# Binding the edge of a TusA sheet

The surface covered by this binder is an exposed β-strand and the helix beside it, on a TusA family sulfurtransferase from Nitrospirota. The strand offers backbone hydrogen bonds, and the side chains around it mix leucines and methionines with several acids.

Target: MGNDMKVDKTLDIKGLSAQRLKEVTQEILNMMAKGQILRVIADNAETDMAISMVCEHLGCRLLSMEQDGGVVCLTIMK

Starting binder, 88 residues: SKRRIAFIDLILSPSLNLKEIVAIYRQVRDLVSKQSPKLRIRLNLKDSEYIGGESYIRIYAPNLAEALELLKAIKKIGLKGVEIKINQ

Predicted structure:
């Protein structure tokens, strides 16, 4: 039921600050085609806020976010 | 078995915008992490073109007893625009 969509790109950005993960995620999304799916993997507790801001700024759609232990995973559609 | 995963589903009102949903998610995540730091939590956002249904937050509790304890704590937050269901 949820996220069994094909993921077009995966961005593993564990270890980055909230600001840096915003910048990298924005850069990747700007290069993607509309309708493509990006999976972001991070370990920063502020990832949810940071990425929601990027999605709002770029008009991308946040489809899901998940936390499992120290790992945060988000799924975004361009 | 008695250790079957229980789901706490927080069904989010369609009237909530993204900022409000993320704020609710963070409140719930922080509460859950404080009580049970290894529990999995997920936010699924409705997308009318690709994902139907309601937006919801799902917390994966290891059993029904823990789910009921978490439910008590979640209700104390006083979240608005949230309907809570428990399933196994």
């Amino acid at each position: 039921m949820g996220n069994d969509m094909k993921v077009d790109k995966t961005l593993d950005i564990k270890g980055l600050s909230a600001q840096r993960l915003k910048e990298v995620t924005q850069e990747i999304l700007n290069m993607m085609a509309k309708g493509q799916i990006l999976r972001v993997i991070a370990d920063n507790a502020e990832t949810d806020m940071a990425i929601s801001m990027v999605c709002e700024h770029l008009g991308c759609r946040l489809l899901s976010m998940e936390q499992d232990g120290g790992v945060v995973c988000l799924t975004i559609m361009k | 078995s008695k250790r079957r995963i229980a789901f706490i589903d927080l069904i989010l009102s369609p009237s909530l915008n993204l900022k409000e949903i993320v704020a609710i998610y963070r409140q719930v995540r922080d509460l859950v992490s404080k009580q049970s730091p290894k529990l999995r939590i997920r936010l699924n956002l409705k997308d009318s073109e690709y994902i139907g249904g309601e937006s919801y937050i799902r917390i994966y509790a290891p059993n029904l007893a823990e789910a009921l304890e978490l439910l008590k704590a979640i209700k104390k937050i006083g979240l608005k625009g949230v309907e809570i269901k428990i399933n196994q």

Every gain, loss and tie described here is a computed estimate, as is every structure.

The binder's second strand pairs with the target's strand around M65 and Q67. Its first helix faces target E46, D48, M49 and E56, and its second helix lies near target R61, L63 and M77. Each design makes replacements in the binder and is compared with the template, the highest-ranked sequence up to that point.

## The helices and the strand between them

The first design, K19R with S55A, scores far above the starting binder and becomes the template. K19 only grazes target E56, whereas the longer arginine forms a salt bridge with it. Position 55 has no lasting target contact, so the bridge is the likelier cause. Other contacts also shift: binder L39 and K46 gain backbone hydrogen bonds to target G69 and L63, while binder D47 loses its bridge to target R61.

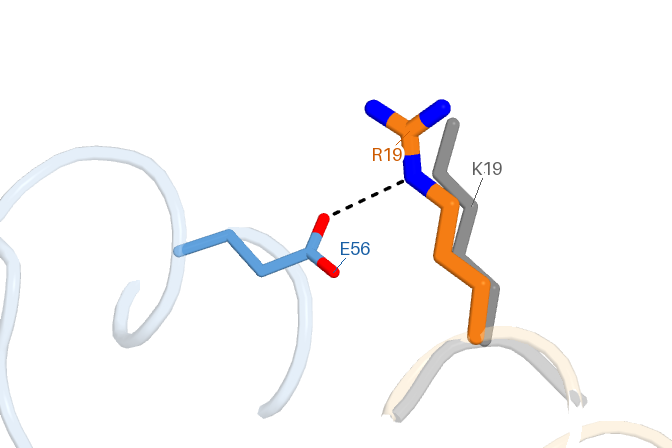
K19R beside target E56, with the old side chain gray, the new one orange and target residues blue. Only one of the repeated predictions is pictured each time, with dashes for its possible hydrogen bonds; the text goes by what most predictions agree on, which may be fewer bonds.

K46E with G81N scores level with the template, which stays. At the start of the second helix, E46 keeps the lysine's contacts with target M5 and L63 and adds a backbone-mediated bond to target R61. Binder L39 loses its bond to target G69, and position 81 is off the interface.

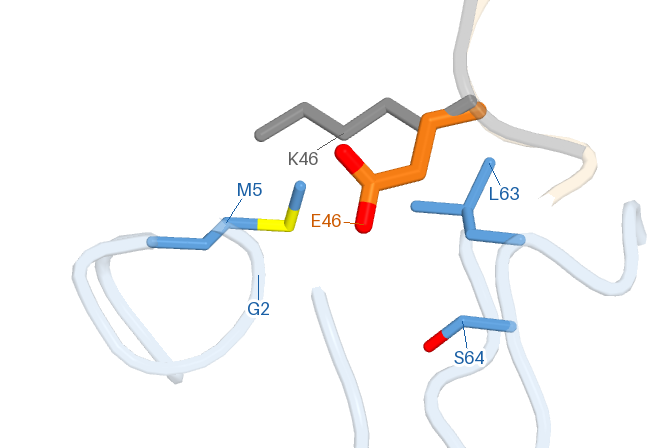
K46E with target G2, M5, L63 and S64.

Combining R29K and L39F gives a design that scores below the template. In the first helix, K29 retains the salt bridge to target D48 but trades a hydrogen bond to the backbone of target A45 for one to Q67. In the loop before the pairing strand, F39 loses the backbone bond to target G69. Either change could be responsible.

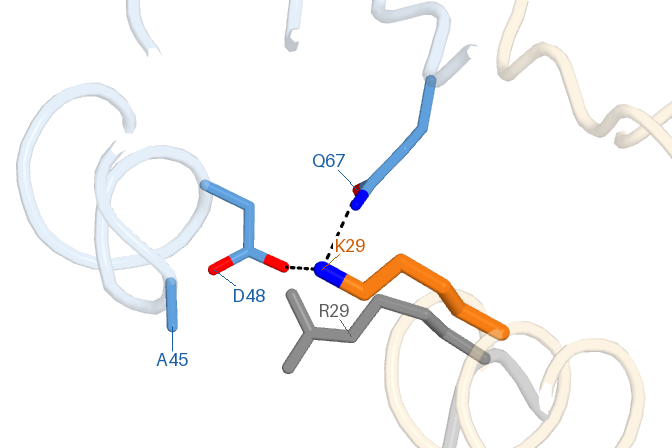
R29K with target A45, D48 and Q67.

With R26K, R29P, L43Y and L45M, the design falls far below the template. Its placement is too uncertain to read contacts from. The original arginines both bridge to target D48, and the leucines lie along target L62, L63 and M65. Proline also tends to disrupt helices, but no single culprit can be identified.

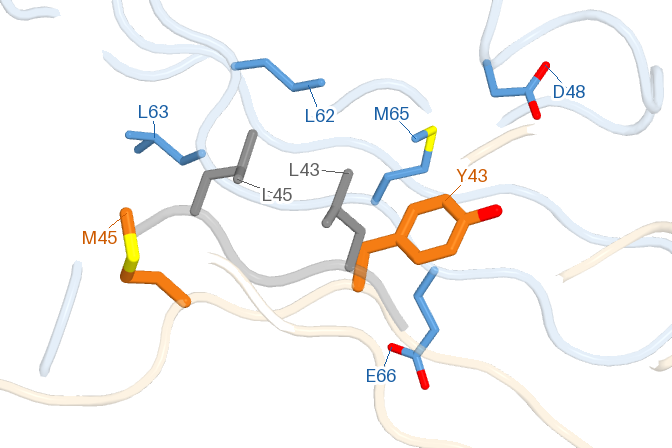
L45M and L43Y laid onto the earlier design's pose, with target D48, L62, L63, M65 and E66.

P14K, N44D, K46E and G81N together score above the template, and all four are carried forward. E46 leans against target M5 and L63, strand residue D44 brushes target L63 and S64, and positions 14 and 81 make no regular contact. Since K46E with G81N was neutral, the gain seems to need P14K, N44D or both, though the contacts do not show why.

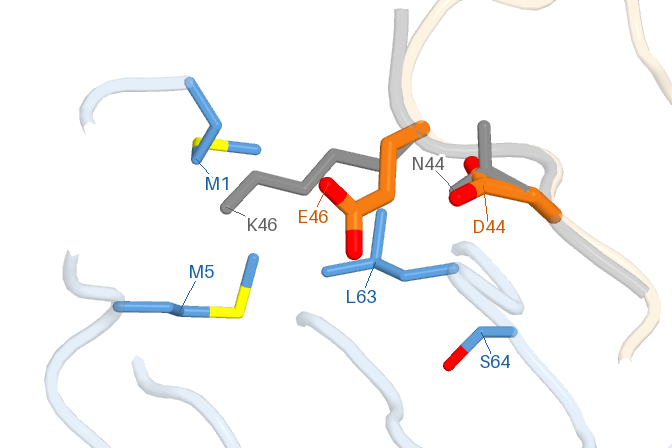
K46E and N44D with target M1, M5, L63 and S64.

The design with R42K and E46R scores below this new template. Lysine at strand position 42 still touches target E66 but loses the salt bridge. R46 keeps the glutamate's contacts, making the lost bridge the more visible explanation, although the charge reversal may also matter.

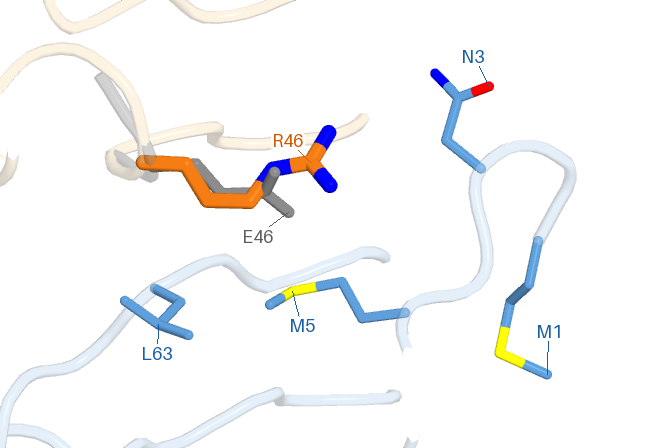
E46R with target M1, N3, M5 and L63.

## The acidic patches and the loop before the strand

Y25R, R26K, R40K and R42S put the design far below the template, with no reliable binding geometry. In the template, Y25 rests on target M65, R26 bridges to target E46 and D48, and R40 and R42 bridge to target E66. Disturbing the helix and strand contacts together is plausibly too much.

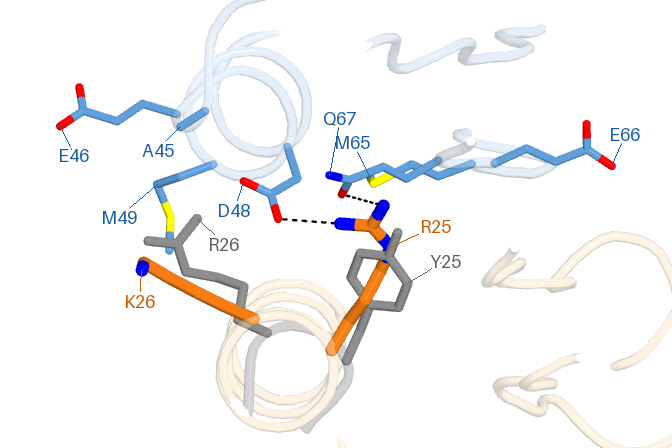
Y25R and R26K with target A45, E46, D48, M49, M65, E66 and Q67.

Pairing L39F with A73G scores below the template. The leucine's faint contact with target Q67 disappears, and neighbouring binder R40 loses its bridge to target E66. Position 73, in the third helix, is away from the target, but glycine there could loosen the fold.

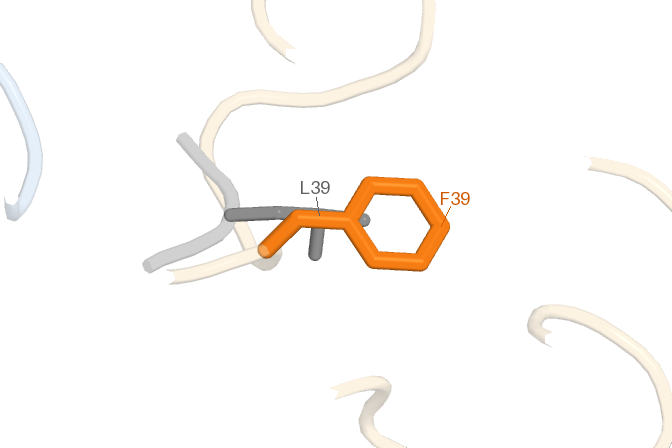
L39F, with no target residue near enough to draw.

A design carrying L18I, K38Q, R40N and D44S lands far below the template. I18 still meets target E56, and positions 38 and 44 remain marginal. The clearest change is that N40 offers target E66 a neutral hydrogen bond in place of a salt bridge. Removing two positive charges beside target E66 and D68 probably contributes.

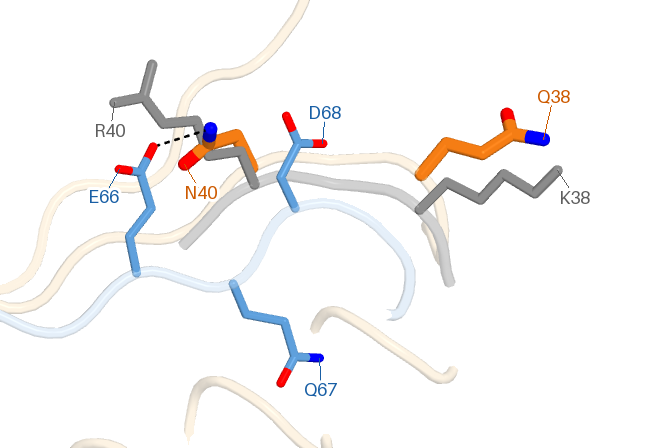
R40N and K38Q with target E66, Q67 and D68.

The set I5K, K38D, R40K and R42I also scores far below the template. K40 keeps a bridge to target E66 but no longer lies against D68, and I42 touches target M1 and E66 without any charge to pair. D38 brings an acid near target D68, which may repel it. Position 5 stays clear of the target.

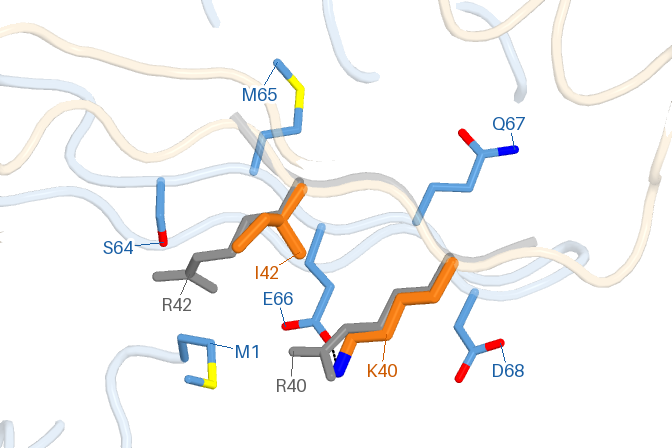
R40K and R42I with target M1, S64, M65, E66, Q67 and D68.

R29K with K38R scores above the template and takes its place. Where K38 only skims the target, R38 forms a salt bridge with target D68. Binder L39 settles against target Q67 and regains its backbone bond to G69, although binder R40 lets go of target E66. K29 again bonds to target D48 and Q67. Because R29K also appeared in a lower-scoring design, the better-anchored loop is the more persuasive explanation.

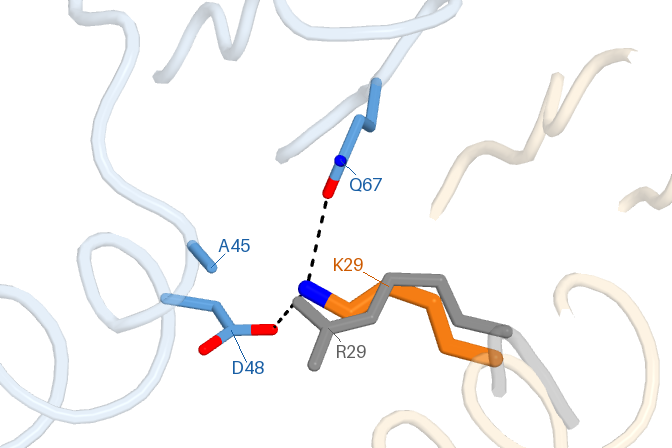
R29K with target A45, D48 and Q67.

With R4Y and R40K, the score drops below the template. Y4, previously out of contact, just reaches target D68, and K40 gains a bridge to target E66. However, binder R38 loses its bridge to target D68, and L39 loses target Q67 and G69. A new salt bridge may not repay the contacts lost around it.

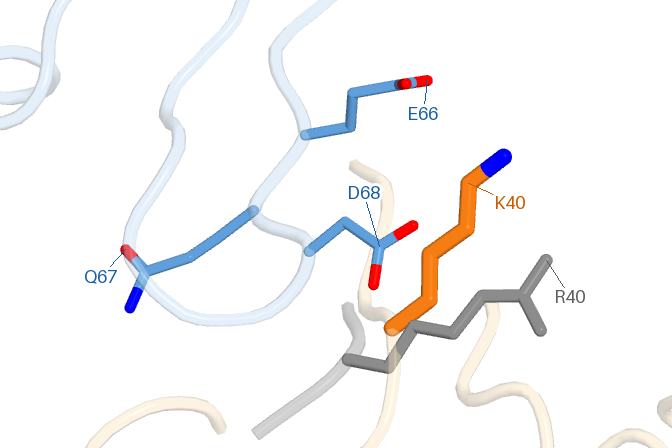
R40K with target E66, Q67 and D68.

I8V with L39F likewise scores below the template. Position 8, in the first strand, does not engage the target. F39 gives up both leucine contacts, with target Q67 and G69, and the R38 bridge goes too. All three designs containing F39 lose ground, suggesting that the ring suits this loop poorly, though it is never tested alone.

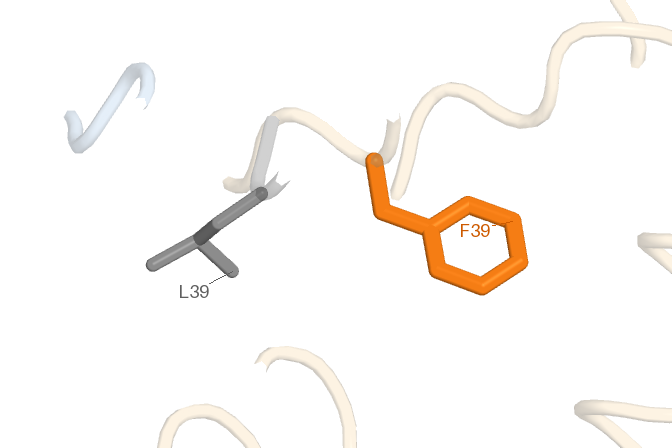
L39F, with the old binder laid onto the new pose and no target residue close enough to draw.

## The pairing strand and its flanks

The strand replacements L43I and D44E score below the template. I43 preserves the backbone bond and side-chain contact with target M65, and E44 remains peripheral. Binder R40 and R42 gain bonds to target E66 and S64, but R38 and L39 lose their hold. Even conservative changes here appear able to unsettle the loop.

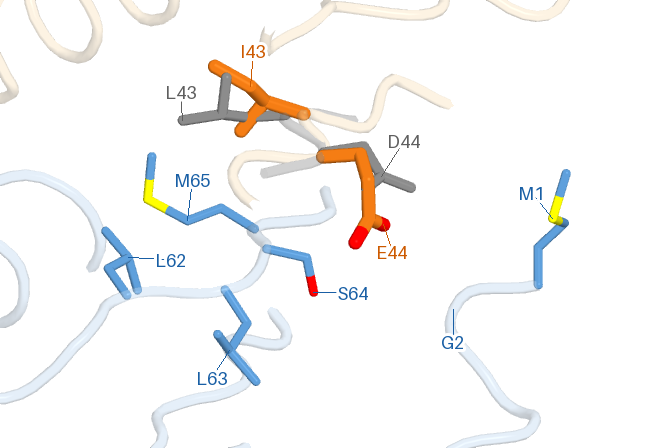
L43I and D44E with target M1, G2, L62, L63, S64 and M65.

Y25W, K29E, L39A and R42E yield a design far below the template, and its position on the target cannot be trusted. Two bases that paired with target D48 and E66 become acids, so repulsion is a reasonable inference. The larger ring at 25 and smaller side chain at 39 may add to the loss.

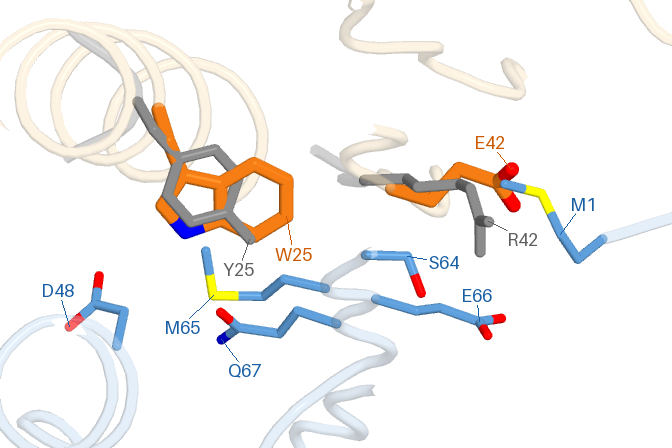
Y25W and R42E with target M1, D48, S64, M65, E66 and Q67.

R19K with L45W scores far below the template. Returning to lysine breaks the bridge to target E56, mirroring the first design. Just past the strand, W45 still covers target L62 and L63 but loses the backbone bond to L63, perhaps because of its bulk. The R38 and L39 contacts vanish too, and new nonpolar contacts from binder L18 and V22 do not compensate.

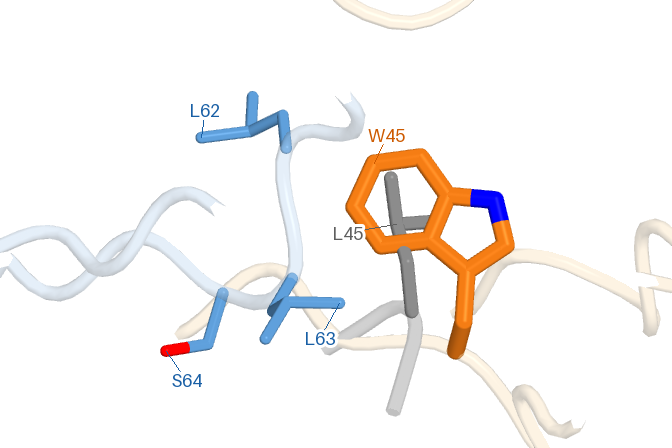
L45W with target L62, L63 and S64.

## The whole interface

The best design is the template made by R29K and K38R, which also carries P14K, K19R, N44D, K46E, S55A and G81N. It scores far above the starting binder, and its interface is predicted with confidence.

Final binder: SKRRIAFIDLILSKSLNLREIVAIYRQVKDLVSKQSPRLRIRLDLEDSEYIGGEAYIRIYAPNLAEALELLKAIKKIGLKNVEIKINQ

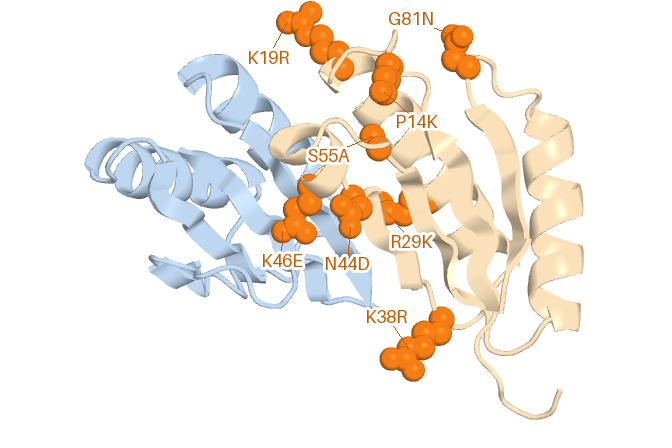
The final complex, with the target pale blue, the binder pale orange and side chains that differ from the start as orange spheres.

The predictions favor a continuous run of backbone bonds, from binder L39, I41, L43, L45 and E46 to target G69, Q67, M65 and L63. Leucine is the preferred side chain among those tried at 39, 43 and 45, while binder Y25 and Y50 cover target M65 and M77.

Around this core, they favor positive charges facing the target's acids: R19 for E56, R26 for E46 and D48, lysine or arginine at 29 for D48, R38 and R40 near D68, and R42 for E66. Binder E49 supplies the opposite charge for target R61.

Since replacements always came in groups, the cautions are inferences. Avoid acids facing these acidic patches, large rings at 39 and 45, lysine in place of arginine at 19 or 42, and strand changes that pull the 38–39 loop off the target.